The chemical problem at this site is that greasy helical side chains lie among acidic and basic ones, so a binder has to cover a mixed surface without leaving buried charges unpaired. The target is F0F1 ATP synthase subunit alpha from Betaproteobacteria, possibly just one domain of it, and the binder is a nanobody. All structures and all verdicts on binding were computed, not measured.

Target sequence: MQVWELAVSLYAVNNGYLDEVEVEKVLSFEKGLKDELKNKHADLIGRIEDTKELSKEDEAALKDIVASFKSGGSY

Starting nanobody: QVQLQESGGGLVQPGGSLRLSCAASGRTSDNETYGWFRQAPGKGREFVASIITKIGFIDYTDSVKGRFTISRDNAKNTMYLQMNNLKPEDTATYYCARLTMPERPGRLEFTMHWGQGTQVTVSS

In silico complex, binder last:
Amino acid sequence: MQVWELAVSLYAVNNGYLDEVEVEKVLSFEKGLKDELKNKHADLIGRIEDTKELSKEDEAALKDIVASFKSGGSY
Amino acid sequence: QVQLQESGGGLVQPGGSLRLSCAASGRTSDNETYGWFRQAPGKGREFVASIITKIGFIDYTDSVKGRFTISRDNAKNTMYLQMNNLKPEDTATYYCARLTMPERPGRLEFTMHWGQGTQVTVSS
């Protein structure tokens, strides 16, 4: 597990993205979100891993990605 | 500012058990992840287990699932790693880690704090 994976999980918890996710689905939500980021947003997670930061621009992108993933229901 | 102090390492036979402790001084937030990492000679540092303090979400690397258990005592600011059925491949220096996400102007910064490490040796 890389730093970006831990960071994304902590970010999602701290910003309430898991609040409506049922406890038994939290692991699959986490896995599905991280798989989406690896497959479709490698530049974003690469910047997080390399810089250990989330810029305002990248945070906005991450928010949109998480919201779309959460509403899409594929977890 | 935050200090992490590991203890509980040692020499144990295969199949044995150890319990590692990580005491954190100065902790006051629930916006953190605590974890255990390990580093064997000649290898990089690898993830073992983590707990996100706010919701108690726990994750393990596959090779330790079912054998290791992470836990936390909030009153003592102490995290534990119970290691059962130890194997020679578990031999490593084990590090406690604390990930925080402080807000900075224009960004969030992910900061990893490390303990000094405790040696675990599993040998017949």
């Amino acid at each position: 597990m890389q730093v970006w994976e831990l960071a994304v999980s902590l970010y999602a918890v701290n910003n309430g993205y898991l609040d409506e996710v049922e406890v038994e689905k939290v692991l699959s939500f986490e896995k599905g979100l991280k798989d989406e980021l690896k497959n479709k947003h490698a530049d974003l997670i690469g910047r997080i891993e390399d810089t250990k930061e989330l810029s305002k621009e990248d945070e906005a992108a991450l928010k949109d990605i998480v919201a779309s993933f959460k509403s899409g229901g594929s977890y | 500012q935050v200090q992490l102090q590991e203890s509980g390492g040692g020499l144990v036979q295969p199949g044995g058990s150890l319990r590692l402790s990580c005491a954190a001084s100065g902790r006051t937030s629930d916006n953190e992840t605590y974890g255990w990492f390990r580093q064997a000679p000649g290898k990089g540092r690898e993830f073992v287990a983590s707990i996100i303090t706010k919701i108690g979400f726990i994750d393990y690397t596959d090779s330790v699932k079912g054998r290791f258990t992470i836990s936390r005592d909030n009153a003592k600011n102490t995290m534990y790693l119970q290691m059962n059925n130890l194997k020679p491949e578990d031999t490593a220096t084990y590090y406690c880690a604390r990930l925080t996400m402080p807000e900075r102007p224009g960004r969030l910064e992910f900061t990893m704090h490390w303990g000094q490490g405790t040696q675990v040796t599993v040998s017949s």

Numbering is sequential along each chain, with no antibody scheme. Substitutions are always in the binder, and each mutant was built on and compared with the best design so far, called the reference.

The first mutant tried L108H and E109D in CDR3; predicted binding dropped sharply. L108 had rested against target Y11 and L54, with a backbone hydrogen bond to L54, while E109 sat near the like-charged target E53. The mutant could not be placed reliably. Histidine may suit that apolar spot poorly, but the two substitutions were not separated.

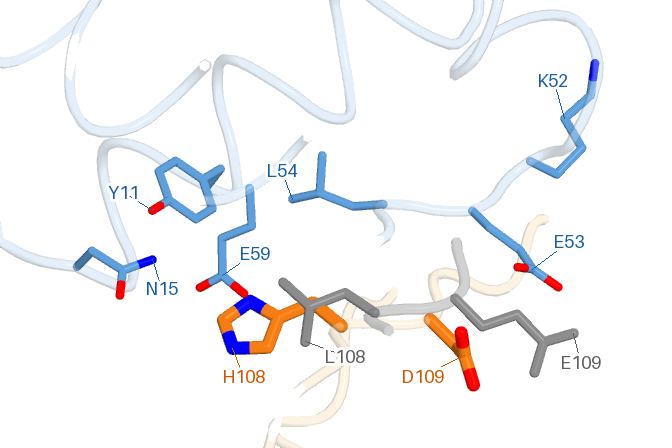
L108H and E109D near target Y11, E53 and L54, with old side chains gray, new ones orange and target residues blue. Each close-up shows one of several predicted models, with close polar atoms joined by dashes; only those that persist from model to model count as bonds in the text.

Introducing I52S into CDR2 decreased predicted affinity. The isoleucine had covered target S9, L10 and V13, and with serine the binding mode became uncertain. A small hydroxyl side chain presumably cannot replace that hydrocarbon cover.

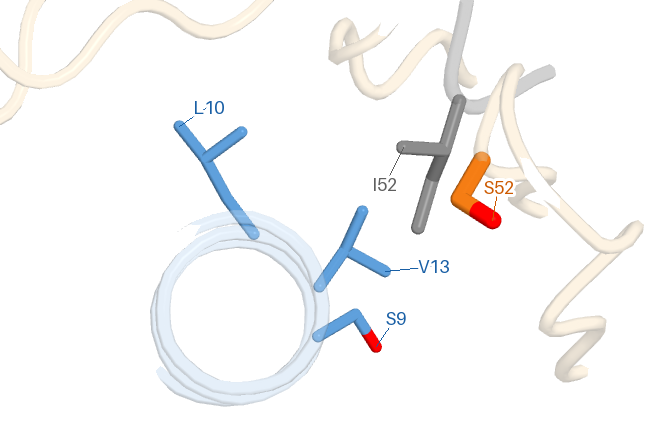
I52S beside target S9, L10 and V13.

The sequence containing T33K in CDR1 and G106R in CDR3 was predicted to bind far more loosely. T33 had only grazed target L10, and G106 had made a backbone hydrogen bond with target K56. No dependable complex emerged, and either long, charged replacement could have crowded the interface.

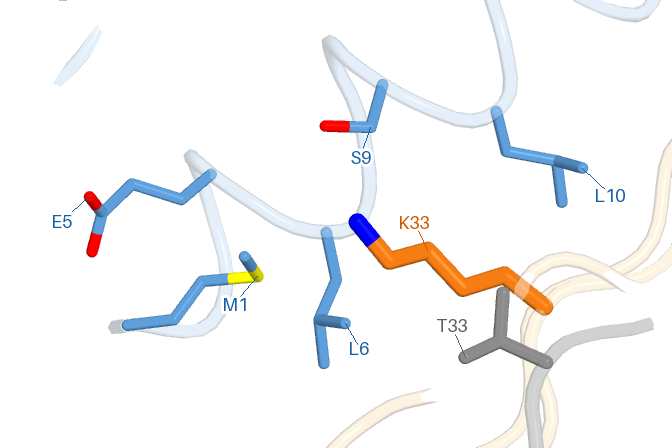
T33K with target L6, S9 and L10.

T100M and F110R, applied to CDR3, yielded a much looser binder in the model. T100 had been marginal to target L10, but F110 had lain against target A7, I48 and K52 through L54. The mutant had no convincing placement. Burying arginine where the ring had been is the likelier cause, though this pair cannot prove it.

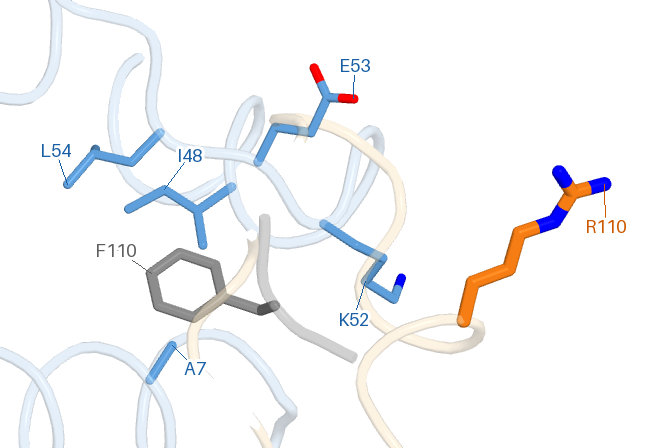
F110R laid onto the earlier design's pose, with target A7, I48 and K52 through L54.

With S50G and D59F in CDR2, the computed verdict on binding was much worse. S50 had just brushed target L6, and binder D59 target M1. Losing such faint contacts does not explain why the mutant's docking became unreliable.

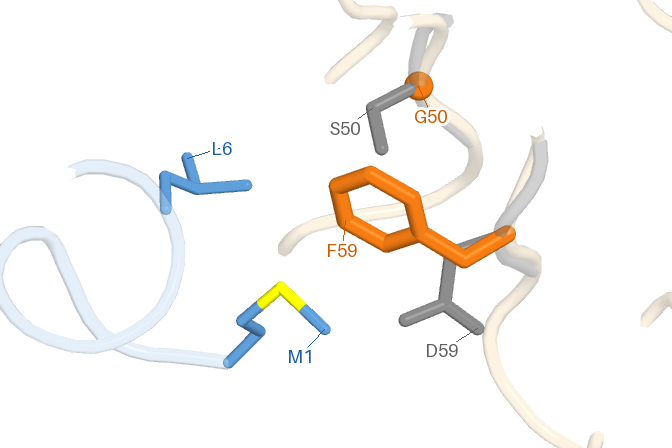
D59F and S50G laid onto the earlier design's pose, with target M1 and L6.

Evaluated next were Y34L in CDR1 and E103R in CDR3, and this mutant was predicted to bind more strongly. Position 34 had no consistent target contact before or after, whereas position 103 went from none to a salt bridge with target E59. The charge reversal plausibly helped, although an indirect contribution from L34 remains possible. Both substitutions entered the reference.

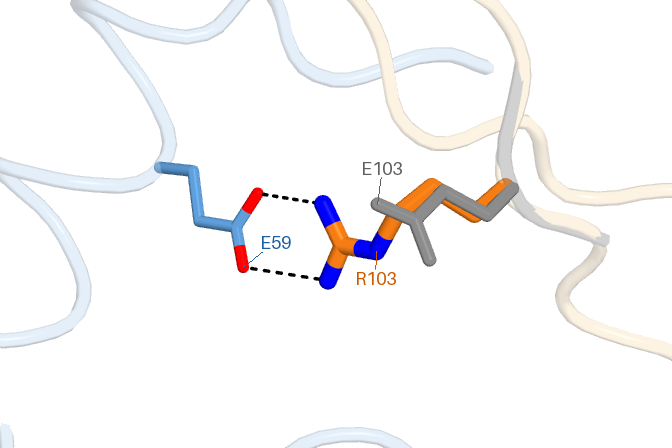
E103R with target E59.

When I55Y was tried in CDR2, binding fell, per the model. Tyrosine kept the contact with target V13 and added a hydrogen bond to target D19. However, binder F57 lost target L27, and binder D59 came near both target E30, a like charge, and target K34, a salt bridge partner. The larger ring may have shifted the loop at a net cost.

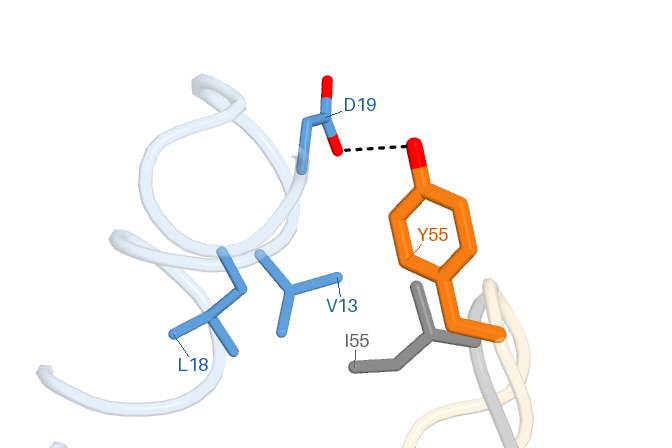
I55Y among target V13, L18 and D19.

Introducing N31K into CDR1 and L99M into CDR3 increased predicted affinity. K31 still lay against target N14 and now hydrogen bonded to it through its backbone. M99 kept target L6 but gave up L10, as did binder I52. Binder M101 reached target A7, and F110 traded target I48 and K52 packing for V3 and L6. The apolar contacts seem to have reseated, with neither substitution separately credited. This became the reference.

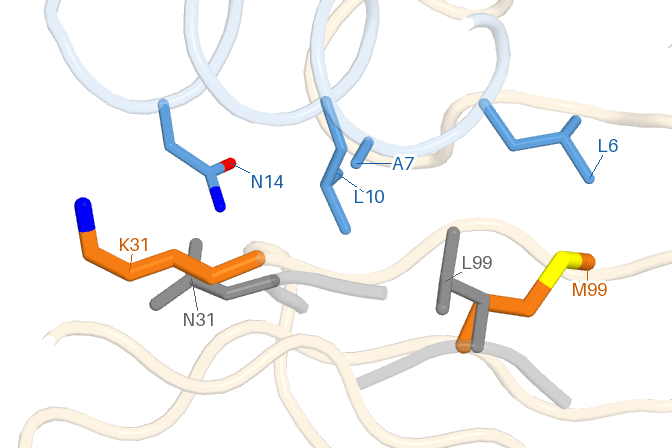
L99M and N31K with target L6, A7, L10 and N14.

The sequence containing F57Y in CDR2 and L108V in CDR3 bound about as tightly in the prediction. Y57 covered target V26, L27 and E30 just as phenylalanine had. The shorter V108 lost its packing against target Y11 and L54 but kept the backbone hydrogen bond, which may matter more than side chain reach. The reference stayed.

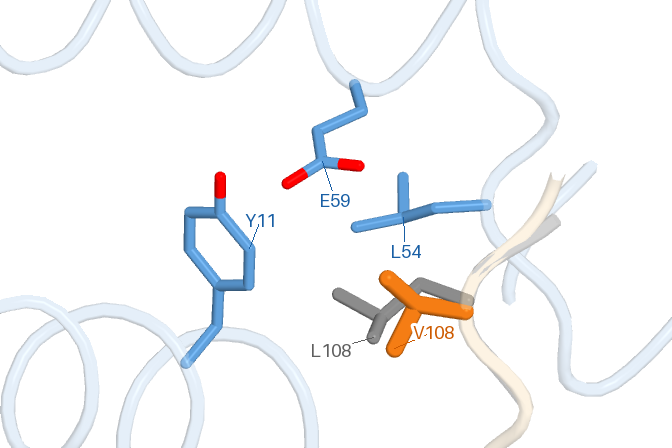
L108V near target Y11, L54 and E59.

F110K, applied alone to CDR3, yielded a far weaker predicted binder. The ring had sat on target V3, L6 and A7, with its backbone bonded to target K52, and the lysine version found no trustworthy arrangement. As with arginine earlier, a charge appears to be a poor replacement on this apolar patch.

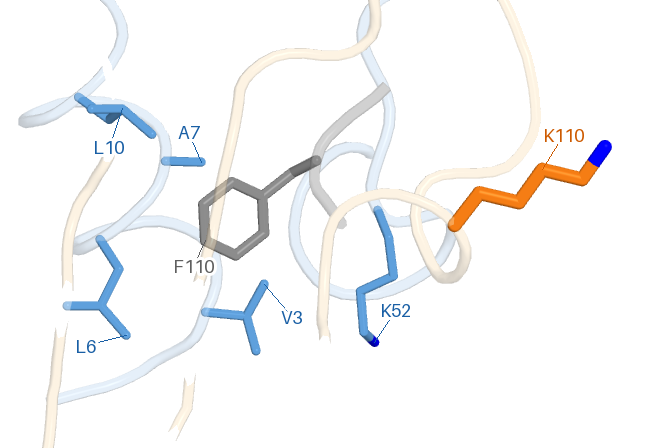
F110K laid onto the earlier design's pose, with target V3, L6, A7 and K52.

For the reversions K31N in CDR1 and R103E in CDR3, the computed verdict was much worse. The reference had used these positions for a hydrogen bond to target N14 and the salt bridge to target E59; the mutant had no well-defined fit. L34 and M99 were still present, which suggests that they were insufficient without at least one of the basic residues.

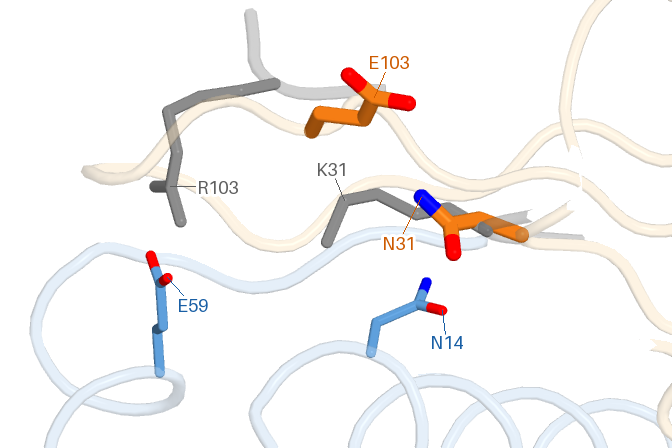
K31N and R103E with target N14 and E59.

The CDR1 pair K31W and E32D was evaluated as binding far more weakly in the model. Tryptophan still touched target N14 but lost the backbone hydrogen bond, and position 32 continued to skim target L10. Binder F110 slipped off target V3 and L6, but it had also done so with F57Y and L108V, so the contacts explain little of this large drop.

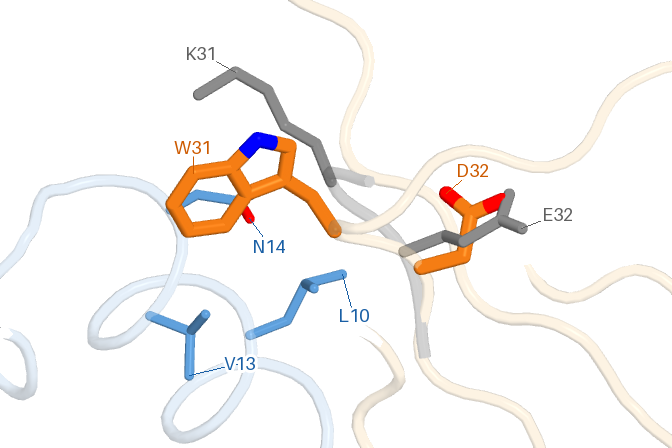
K31W and E32D near target L10, V13 and N14.

With I52V tried in CDR2, predicted binding declined. Valine held on to target V13 but no longer reached S9. Taken with the serine mutant, this suggests that the position needs the length of isoleucine as well as its apolar character.

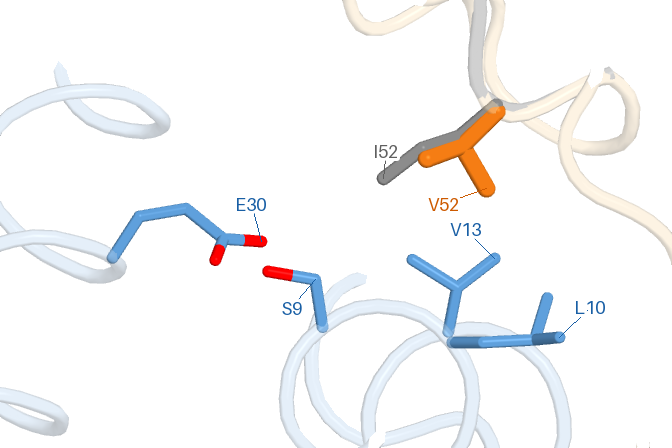
I52V beside target S9, L10 and V13.

Introducing R107E into CDR3 greatly decreased predicted affinity. Arginine had lain along target E53 and formed a salt bridge with it, while glutamate made no lasting target contact. The natural inference is that an attraction had been replaced by a repulsion.

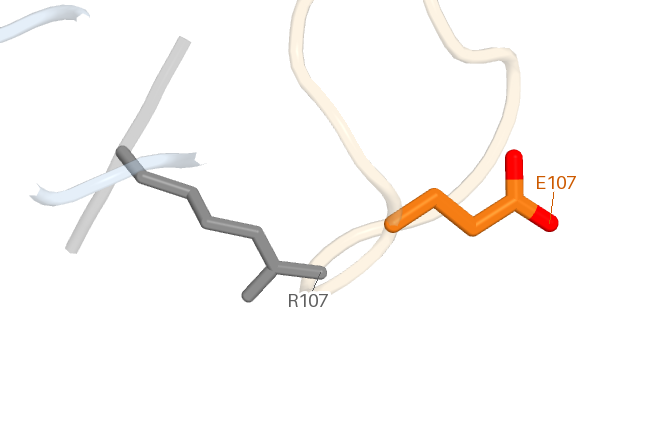
R107E, with the old binder laid onto the new pose and no target residue close enough to draw.

The sequence containing E32R in CDR1 was modelled as binding much more loosely. Either residue only skimmed target L10, but binder K31 lost its hydrogen bond to target N14, and binder D59 approached target E30. The effect was probably indirect, and these changes do not clearly account for its size.

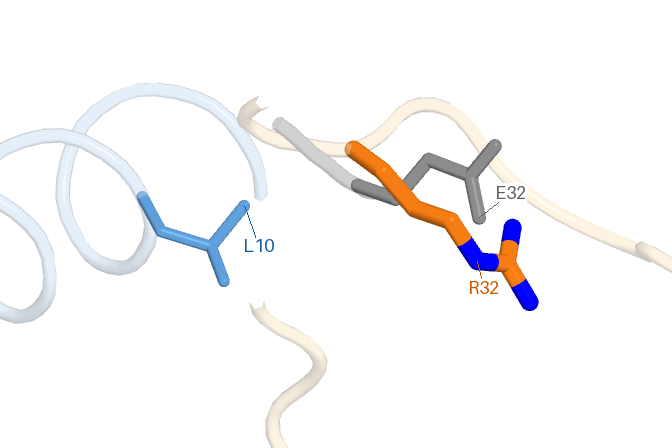
E32R near target L10.

F57S in CDR2 and F110A in CDR3, applied together, yielded a far looser predicted binder with no reliable binding mode. One ring had covered target V26, L27 and E30, the other target V3, L6 and A7. Small replacements probably left both patches exposed, though their shares of the loss are unknown.

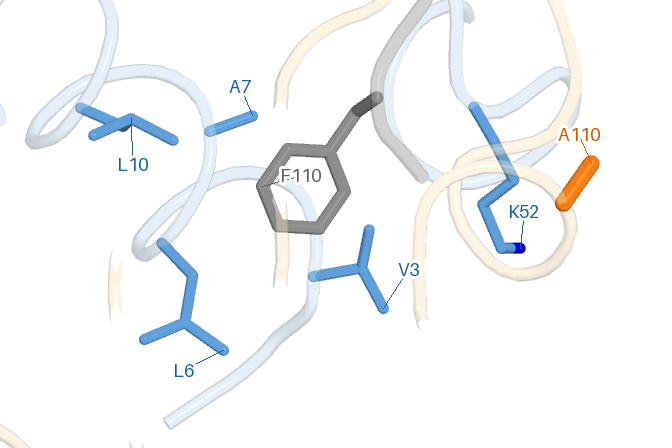
F110A laid onto the earlier design's pose, with target V3, L6, A7 and L10.

For K31R in CDR1 and F57L in CDR2, the computed verdict was roughly steady. R31 kept the lysine's interactions with target N14 and added a hydrogen bond to that residue's backbone. Leucine covered target V26, L27 and E30, so aromaticity seems dispensable there. The reference was retained.

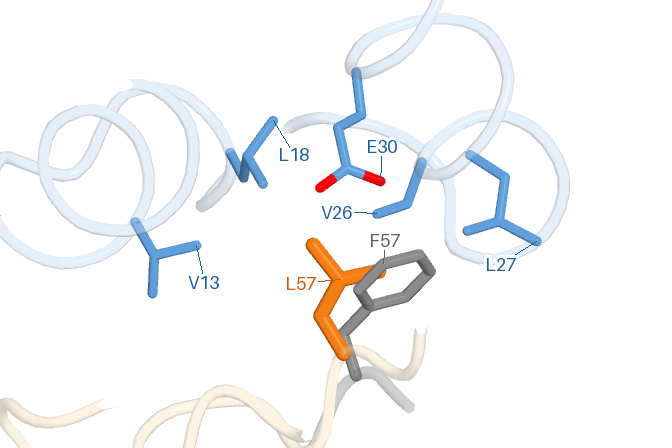
F57L against target V26, L27 and E30.

Evaluated on its own, M101L in CDR3 was predicted to bind more strongly, and it was kept. Leucine stayed on target L10 and Y11 but let go of A7, and binder K31 lost its hydrogen bond to target N14. Those losses do not explain a gain; perhaps the branched, less flexible side chain settles in at lower cost.

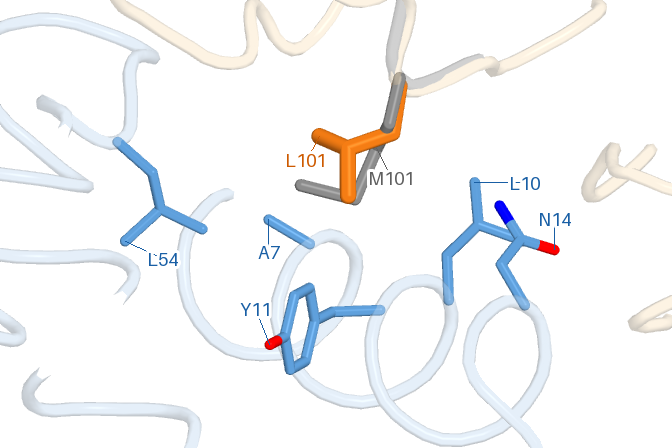
M101L among target A7, L10 and Y11.

That mutant was the overall best, carrying N31K, Y34L, L99M, M101L and E103R. It was predicted to bind far better than the starting nanobody, with a confidently modelled interface.

Final sequence: QVQLQESGGGLVQPGGSLRLSCAASGRTSDKETLGWFRQAPGKGREFVASIITKIGFIDYTDSVKGRFTISRDNAKNTMYLQMNNLKPEDTATYYCARMTLPRRPGRLEFTMHWGQGTQVTVSS

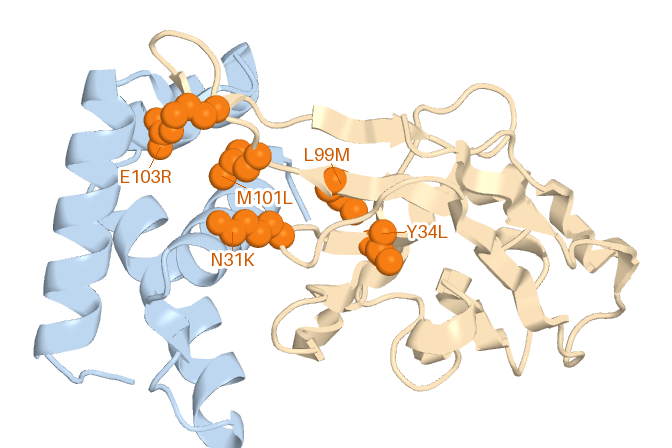
The whole final complex, target pale blue and binder pale orange, with side chains that differ from the start as orange spheres.

For this target, the predictions favor apolar cover along the helix from V3 to V13. In the binder that meant F110 on V3, L6 and A7, M99 on L6, L101 on L10 and Y11, and isoleucines at 52 and 55 on V13. Binder position 57 appears to want a sizeable hydrophobe, whether F, Y or L, against target V26 and L27.

They also favor arginines at binder 107 and, less certainly, 103, facing target E53 and E59, and lysine or arginine at binder 31 beside target N14. Keep the backbone hydrogen bonds from binder 106, 108 and 110 to target K56, L54 and K52. Avoid charge at binder 110, shorter residues at 52, tyrosine at 55, an acid at 107 and arginine at 32. An extra hydrogen bond alone was no guide to better predicted binding.